Fitting a nanobody to a helical patch on a Pseudomonas lipoprotein

A surface that mixes oily and charged side chains sets a binder two tasks. It must cover the oily parts closely enough to displace water, and it must leave the polar groups either wet or paired with a partner. The site here, on a TssQ family T6SS-associated lipoprotein from Pseudomonas, is such a surface. It is mostly helical, with leucines and aromatic rings close to acidic and basic residues.

The target sequence is: MKTLHFLSTSLLIGLVALASGCGSHPDAPPAPPANDTQAHAESTFGEGLRLYEAGHYYLAEEQFLSPSLWAGDTQVQLKALKYLAFSYCVTERPIQCRFSFDRALQIDPTFHLGTAEASHPLWGPVFVSAARR

The binder is a 119-residue nanobody that starts as: QVQLVESGGGLVQAGGSLRLSCAASGIISGIINMGWYRQAPGKERELVAGIMISDGSTYYADSVKGRFTISRDNAKNTVYLQMNSLKPEDTAVYYCAALSWGRGFKMYWGQGTQVTVSS

Predicted complex (target, then binder):
């Protein structure tokens, strides 16, 4: 009873796959794409995050600063600004780290770090200072 | 602090070409990337093409790839959009934009230039 009616879902998924191309995720509600700009922004963020997690901070920075990312919505921009700040702080660029947090707070005054992130010795104090202004 | 001035828009027949220019002035040493956006009536603004200042790497929207070319003249602080094989769907106001360093990062916008492609 948990996997009901693959008949209708399979037909709809087939139509979406033909119209949208292969590799669509059928388990999420399909949101109509506004345009390919947001999809490219999300893809650019994904590549930047992969590079960041691999410790390639300068390469990650290039992705997070790219035109395709900055054409995206505020959510992808906020995510990029967080990892830009992290990348700057761990590469001895505390001024750019602070500017990235300042911009995130300008876009969204409720922007915050997760508890584990906030305790980091390099970027945690910088975020606390940015948020108090 | 950054001023962007577009030129080169106009009316052109389908299959024709146009070249847009965007001259940057003011405090330009902090520019990170530049790009061209477009907005057709009733649609959201979309990125058409972009260029990273650091290494010259480029981005193109899928709808313009192979037809449009973005380039930069570093000596004149000018970005160009060469638009070939124009289609009526390319009809829009085209805006130059620049991302620049400042407190937090800031996007600067030009005034826009109209491109109209007739069939």
């Amino acid at each position: 009873m948990k996997t009901l009616h693959f008949l209708s879902t399979s037909l709809l998924i087939g139509l979406v796959a033909l119209a949208s191309g292969c590799g669509s995720h059928p388990d999420a509600p399909p949101a109509p794409p506004a345009n390919d700009t947001q999809a490219h922004a999300e893809s650019t963020f994904g590549e930047g995050l992969r590079l960041y997690e691999a410790g390639h901070y300068y390469l990650a920075e290039e992705q997070f600063l790219s035109p395709s990312l900055w054409a995206g919505d505020t959510q992808v921009q906020l995510k990029a600004l967080k990892y830009l700040a992290f990348s700057y702080c761990v590469t001895e660029r505390p001024i750019q780290c602070r500017f990235s947090f300042d911009r995130a707070l300008q876009i969204d005054p409720t922007f915050h770090l997760g508890t584990a992130e906030a305790s980091h010795p390099l970027w945690g104090p910088v975020f606390v200072s940015a948020a108090r202004r | 602090q950054v001023q962007l001035v577009e030129s080169g828009g106009g009316l052109v027949q389908a299959g024709g070409s146009l070249r847009l220019s965007c001259a940057a002035s003011g405090i330009i040493s902090g520019i990170i990337n530049m790009g061209w956006y477009r907005q057709a009536p009733g649609k959201e603004r979309e990125l058409v093409a972009g260029i990273m200042i650091s290494d010259g790497s480029t981005y193109y929207a899928d709808s313009v790839k192979g037809r449009f070319t973005i380039s930069r003249d570093n000596a004149k602080n000018t970005v160009y959009l060469q638009m070939n094989s124009l289609k009526p769907e390319d009809t829009a106001v085209y805006y130059c934009a620049a991302l620049s360093w400042g407190r937090g990062f800031k996007m600067y916008w030009g005034q826009g230039t109209q491109v109209t492609v007739s069939s």

Residues are numbered sequentially along each chain, with no antibody numbering scheme. All structures and effects described here are computed, and no binding has been measured.

At the start, the binder's CDR1 and CDR2 loops meet the target from L65 to S68, and its framework lies against target P67, S68 and A71. CDR3 reaches a group that includes target W70, L81, L84 and Y88. Each design is made from the best one so far, the working design, and compared with it.

What happens with N33Y, Y59H and R103K together? They are expected to reduce affinity sharply, and the model can no longer place the binder reliably. N33 in CDR1 normally hydrogen bonds to the backbone of target L65, Y59 in CDR2 rests against target H40 and S68, and binder R103 in CDR3 only grazes target F99. A bulky tyrosine may be unable to reproduce asparagine's short hydrogen bond, but any of the edits could contribute.

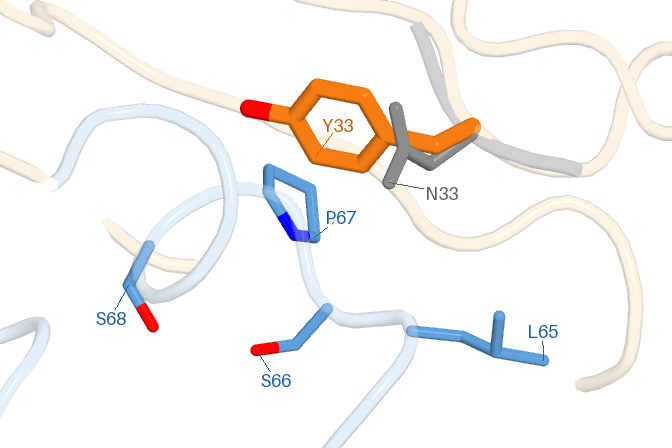
N33Y laid onto the earlier pose near target L65 to S68, with the old side chain gray, the new one orange and target residues blue. Dashes in these pictures mark polar contacts in a single prediction; the text counts only contacts that most of the models share.

How do the CDR2 edits M52R, I53T and S57D fare? A large loss of affinity is predicted, with no dependable binding position. M52 lies along target L65, S66 and P67, while I53 and S57 have no lasting contact. Replacing an oily methionine with a charged arginine is a plausible cause, though it is not tested alone.

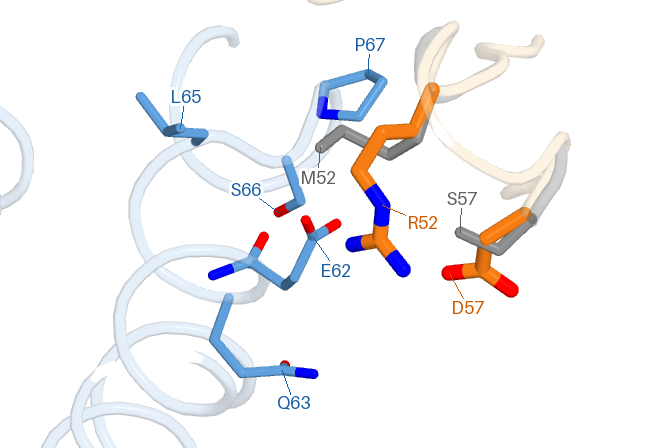
M52R and S57D laid onto the earlier pose, with target E62, Q63, L65, S66 and P67.

What about R103H, F105L and K106Y in CDR3? This set is expected to enhance affinity, and it becomes the working design. F105 had touched target L65, W70, L81, L84, S100 and R103. The smaller leucine keeps L65, W70 and the backbone hydrogen bond to target R103, and binder L99 now reaches L65 too. H103 skims target F99 as the arginine did, while Y106 brushes target R103 and Q106, where lysine had no steady contact. Shedding two positive charges near a target arginine may help, as may a better fit around L65, but the credit cannot be divided.

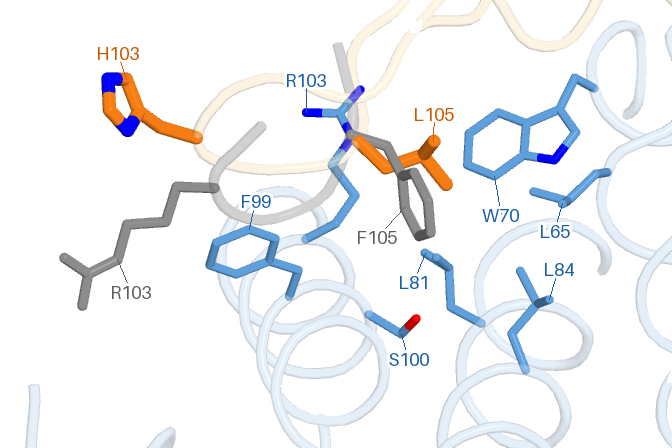
F105L and R103H, with target L65, W70, L81, L84, F99, S100 and R103.

Can the binder take L105Q? The edit is expected to reduce affinity greatly, leaving the complex without a reliable arrangement. Glutamine is close to leucine in size, but it brings an amide to a spot that faces target L65 and W70. The likely cost is pulling that polar group out of water and into an oily setting.

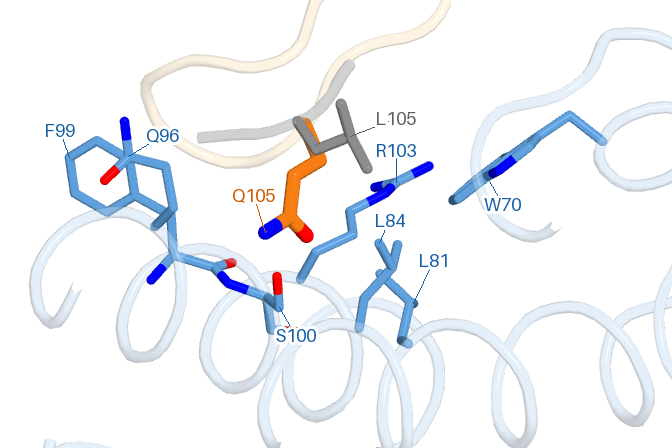
L105Q laid onto the earlier pose, with target W70, L81, L84, F99 and R103 among the residues drawn.

What does L105E do? Predicted affinity falls steeply, and the binder's position is again uncertain. Glutamate could in principle pair with target R103, but leucine's hydrogen bond there comes from the backbone, while its side chain covers nonpolar surface. As with glutamine, losing that oily contact seems to be what counts.

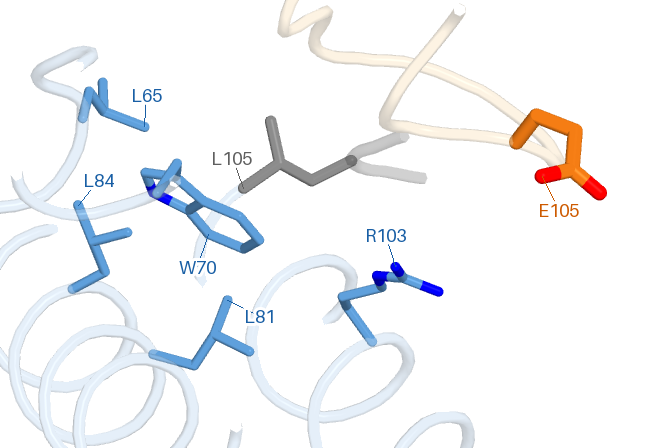
L105E laid onto the earlier pose, with target L65, W70, L81, L84 and R103.

How does CDR3 respond to L99I, G102N and L105R? The combination is expected to reduce affinity severely, and no trustworthy complex emerges. Both binder leucines had been pressed against target L65 and W70, with G102 just touching target F99. A charge at 105 fits the pattern of the polar replacements, although isoleucine's different branching and the loss of a flexible glycine may add to the damage.

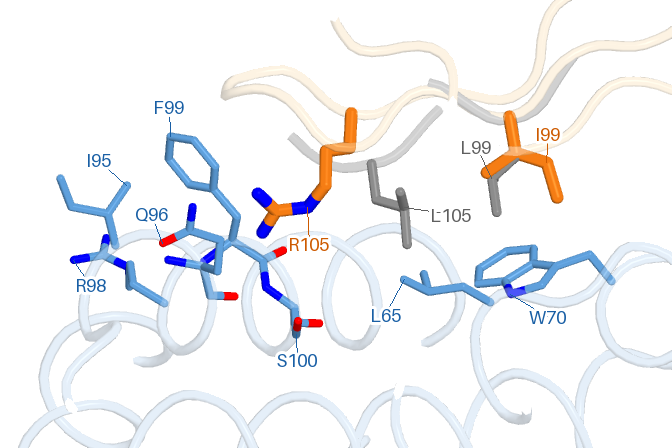
L105R and L99I laid onto the earlier pose, with target residues including L65, W70, Q96 and F99.

What comes of G50L, I51V and L99N? Much weaker binding is predicted, with no settled placement. G50 and I51 in CDR2 both sit at the edge of contact with target P67. Leucine adds bulk there, while asparagine at 99 puts a polar group against target L65 and W70. Either could be costly, and this design cannot separate them from each other or from the valine.

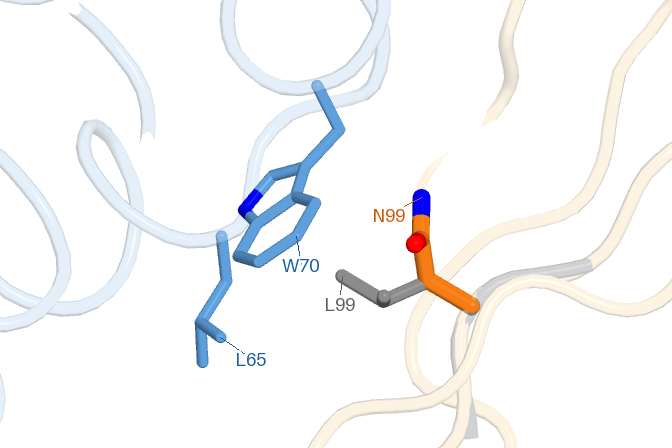
L99N laid onto the earlier pose, with target L65 and W70.

Where do G104T, L105N and Y106W lead? They are expected to reduce affinity substantially, this time with the binder sitting differently. W106 makes real contact with target W70, L81 and R103, but N105 gives up leucine's contacts and hydrogen bond and only grazes target R103. The light touch at binder position 104 moves from target F99 to Q106. Elsewhere, binder L99 loses target L65, M52 loses target S66, and D62 loses a backbone hydrogen bond to target D36. The tryptophan's new contacts apparently cannot make up for the rest.

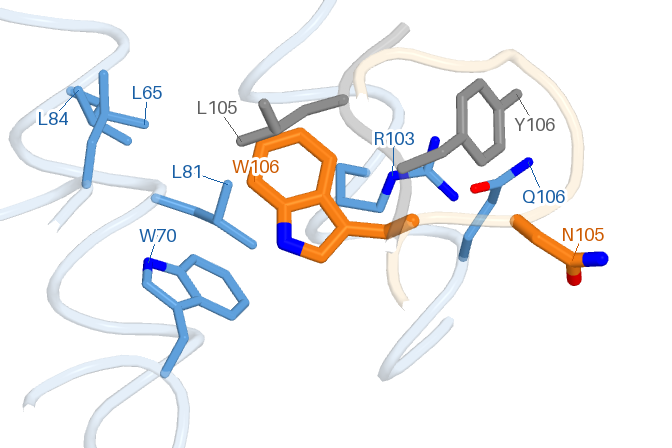
Y106W and L105N, with target L65, W70, L81, L84, R103 and Q106.

What is the effect of W101Y in CDR3? Affinity is expected to stay about the same, so the edit is not kept. Tryptophan lies against target Y88, Q96 and F99. Tyrosine keeps Y88 and F99 and adds a hydrogen bond to Y88, but it lets go of Q96, and binder L105 slips off target L65. The gains and losses seem to cancel.

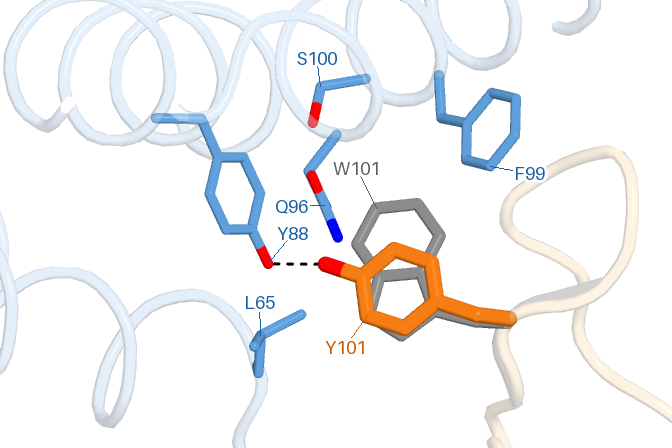
W101Y, with target L65, Y88, Q96, F99 and S100.

And N33Y combined with Y59L and Y106R? A large drop in affinity is expected, and the model finds no convincing placement. Leucine cannot supply the hydrogen bond that Y59 makes to target H40 in the working design, and arginine at 106 brings positive charge near target R103. The asparagine that bonds to the backbone of target L65 is also gone. Both designs that alter N33 and Y59 fare badly, but neither isolates either position.

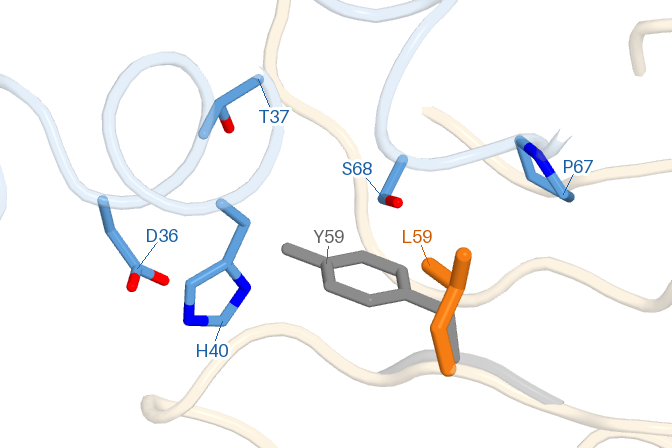
Y59L laid onto the earlier pose, with target D36, T37, H40, P67 and S68.

How does G50H do alone? It is expected to reduce affinity sharply, with the binding position left unresolved. Glycine has no side chain and only just meets target P67, which binder N33, L47 and M52 also contact. That faint touch may mean there is little room to spare, so that a histidine ring crowds the proline or the binder's own residues.

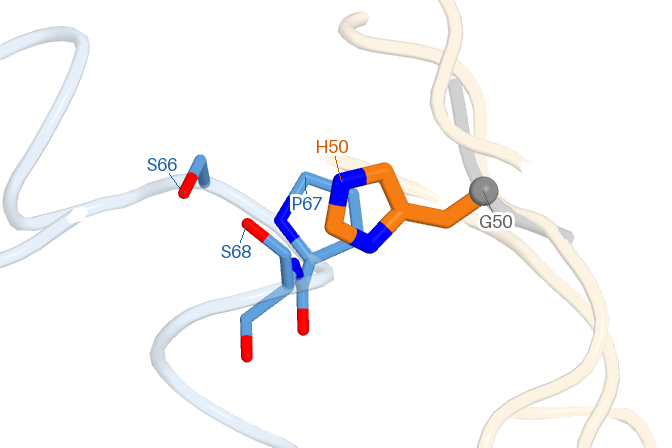
G50H laid onto the earlier pose, with target S66, P67 and S68.

What changes with W101L? Predicted affinity is essentially unchanged, and tryptophan stays. Leucine reaches the same target Y88, Q96 and F99. Binder L105 trades contact with target L65 for closer contact with target R103, and Y59 loses its hydrogen bond to target H40. Together with the tyrosine result, this suggests that 101 can cover its patch with several sizeable, largely nonpolar side chains, with or without a ring.

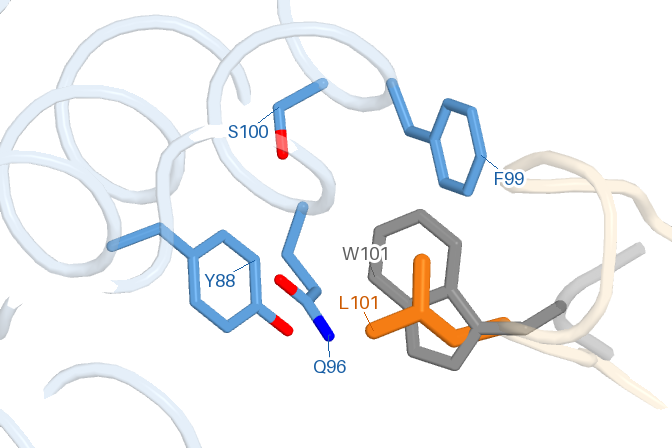
W101L, with target Y88, Q96, F99 and S100.

Does L99Y suit the site? It is expected to reduce affinity markedly, and the resulting complex is unreliable. Leucine at 99 shares target L65 and W70 with binder L105, and a longer, rigid tyrosine may not fit beside them. Isoleucine and asparagine also appeared in poor designs, though with other edits, so leucine's shape and oiliness may both matter.

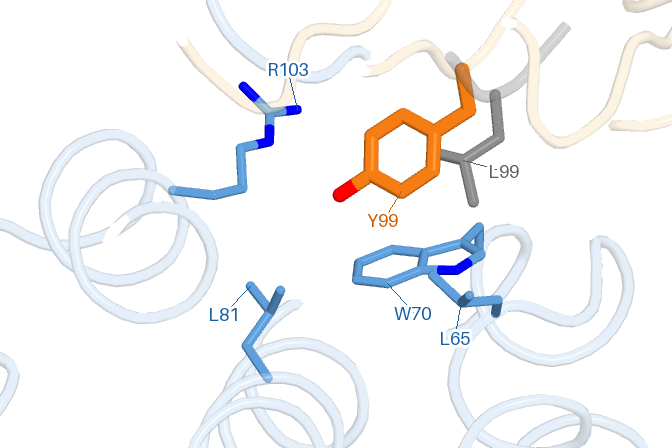
L99Y, with target L65, W70, L81 and R103.

What follows from G50P? The prediction is a severe loss of affinity, without a well-defined binding position. Proline adds bulk beside target P67, restricts the binder's backbone and removes a backbone hydrogen bond donor. Leucine, histidine and proline differ chemically but all take more space than glycine, making a lack of room the simplest shared explanation.

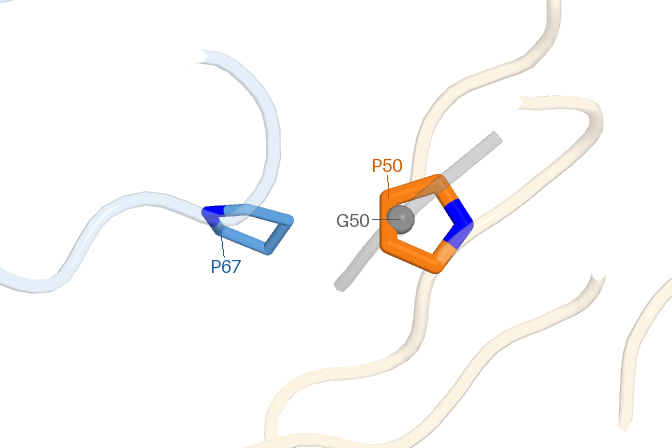
G50P, with target P67.

What about S100A in the binder's CDR3? This edit is expected to enhance affinity and is carried forward. Neither serine nor alanine has a steady target contact, yet the binder settles into a different position. Its L47 gains a backbone hydrogen bond to target T37, while the bonds from S54 to target E62 and from D62 to target D36 disappear. These contacts do not explain the gain, which might come from a change in the loop's preferred shape.

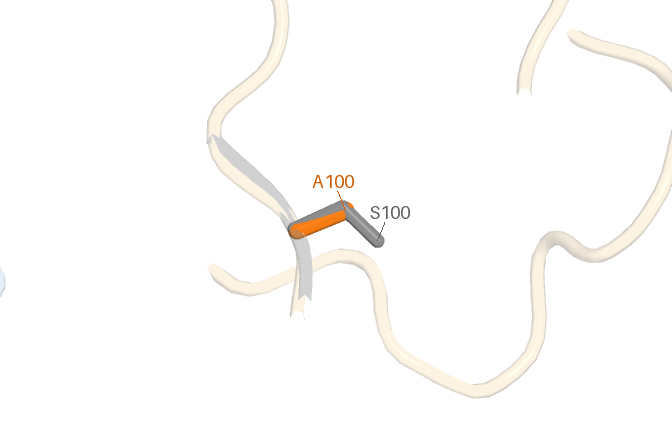
S100A, with the old binder laid onto the new pose and no target residue close enough to draw.

How does I32V in CDR1 fare? It is expected to enhance affinity, and it joins the working design. Isoleucine rested against target L65, which valine, one carbon smaller, only brushes. The binder readjusts, bringing M52 against target E62 and restoring the hydrogen bond from S54 to that glutamate. Trimming one side chain may let the neighbouring loop sit closer.

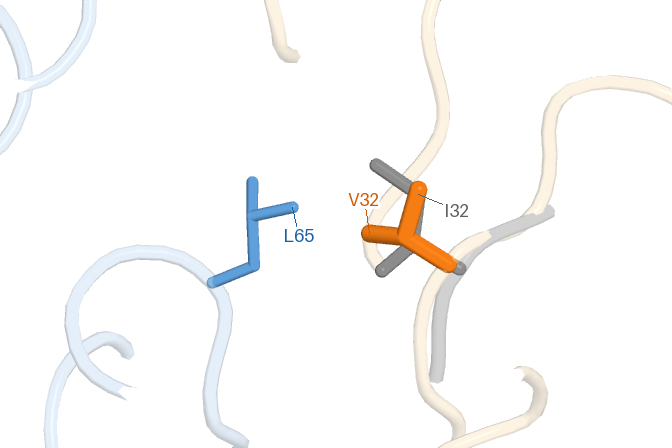
I32V, with target L65.

The best design overall carries I32V, S100A, R103H, F105L and K106Y. It has a confidently modelled interface and is predicted to bind far better than the start.

Its sequence is: QVQLVESGGGLVQAGGSLRLSCAASGIISGIVNMGWYRQAPGKERELVAGIMISDGSTYYADSVKGRFTISRDNAKNTVYLQMNSLKPEDTAVYYCAALAWGHGLYMYWGQGTQVTVSS

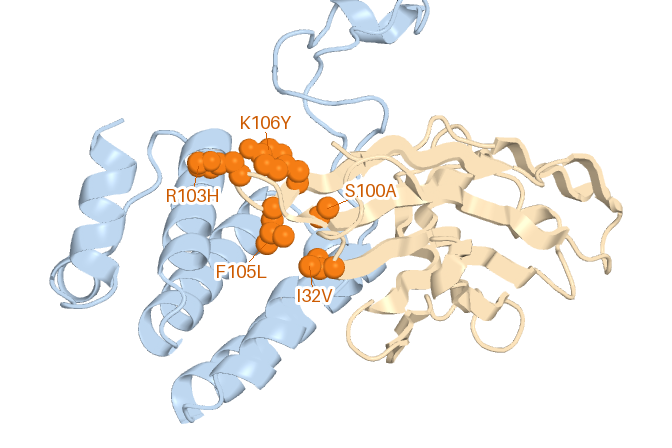
The whole final complex, with the target pale blue, the binder pale orange and the side chains that differ from the start as orange spheres.

The predictions favor a well-fitted nonpolar centre over target L65 and W70, supplied by leucines at binder positions 99 and 105 with help from M107 on W70. They argue against polar or charged side chains at 105 and against tyrosine at 99. Beside target P67, they favor keeping glycine at binder position 50. Position 101 is more forgiving, covering target Y88 about equally well with tryptophan, tyrosine or leucine.

Around that centre, the favored design makes hydrogen bonds from N33 to the backbone of target L65, S54 to target E62, Y59 to target H40, H103 to target D102 and Y106 to target Q106. M52 covers target L65 to P67, and framework residues support the interface from target P32 to T37 and at A71. These contacts look worth preserving, although none of these residues is tested singly. Finally, the predictions favor the smaller valine at binder position 32 and alanine at 100, where modest trims appear to improve how the whole binder sits.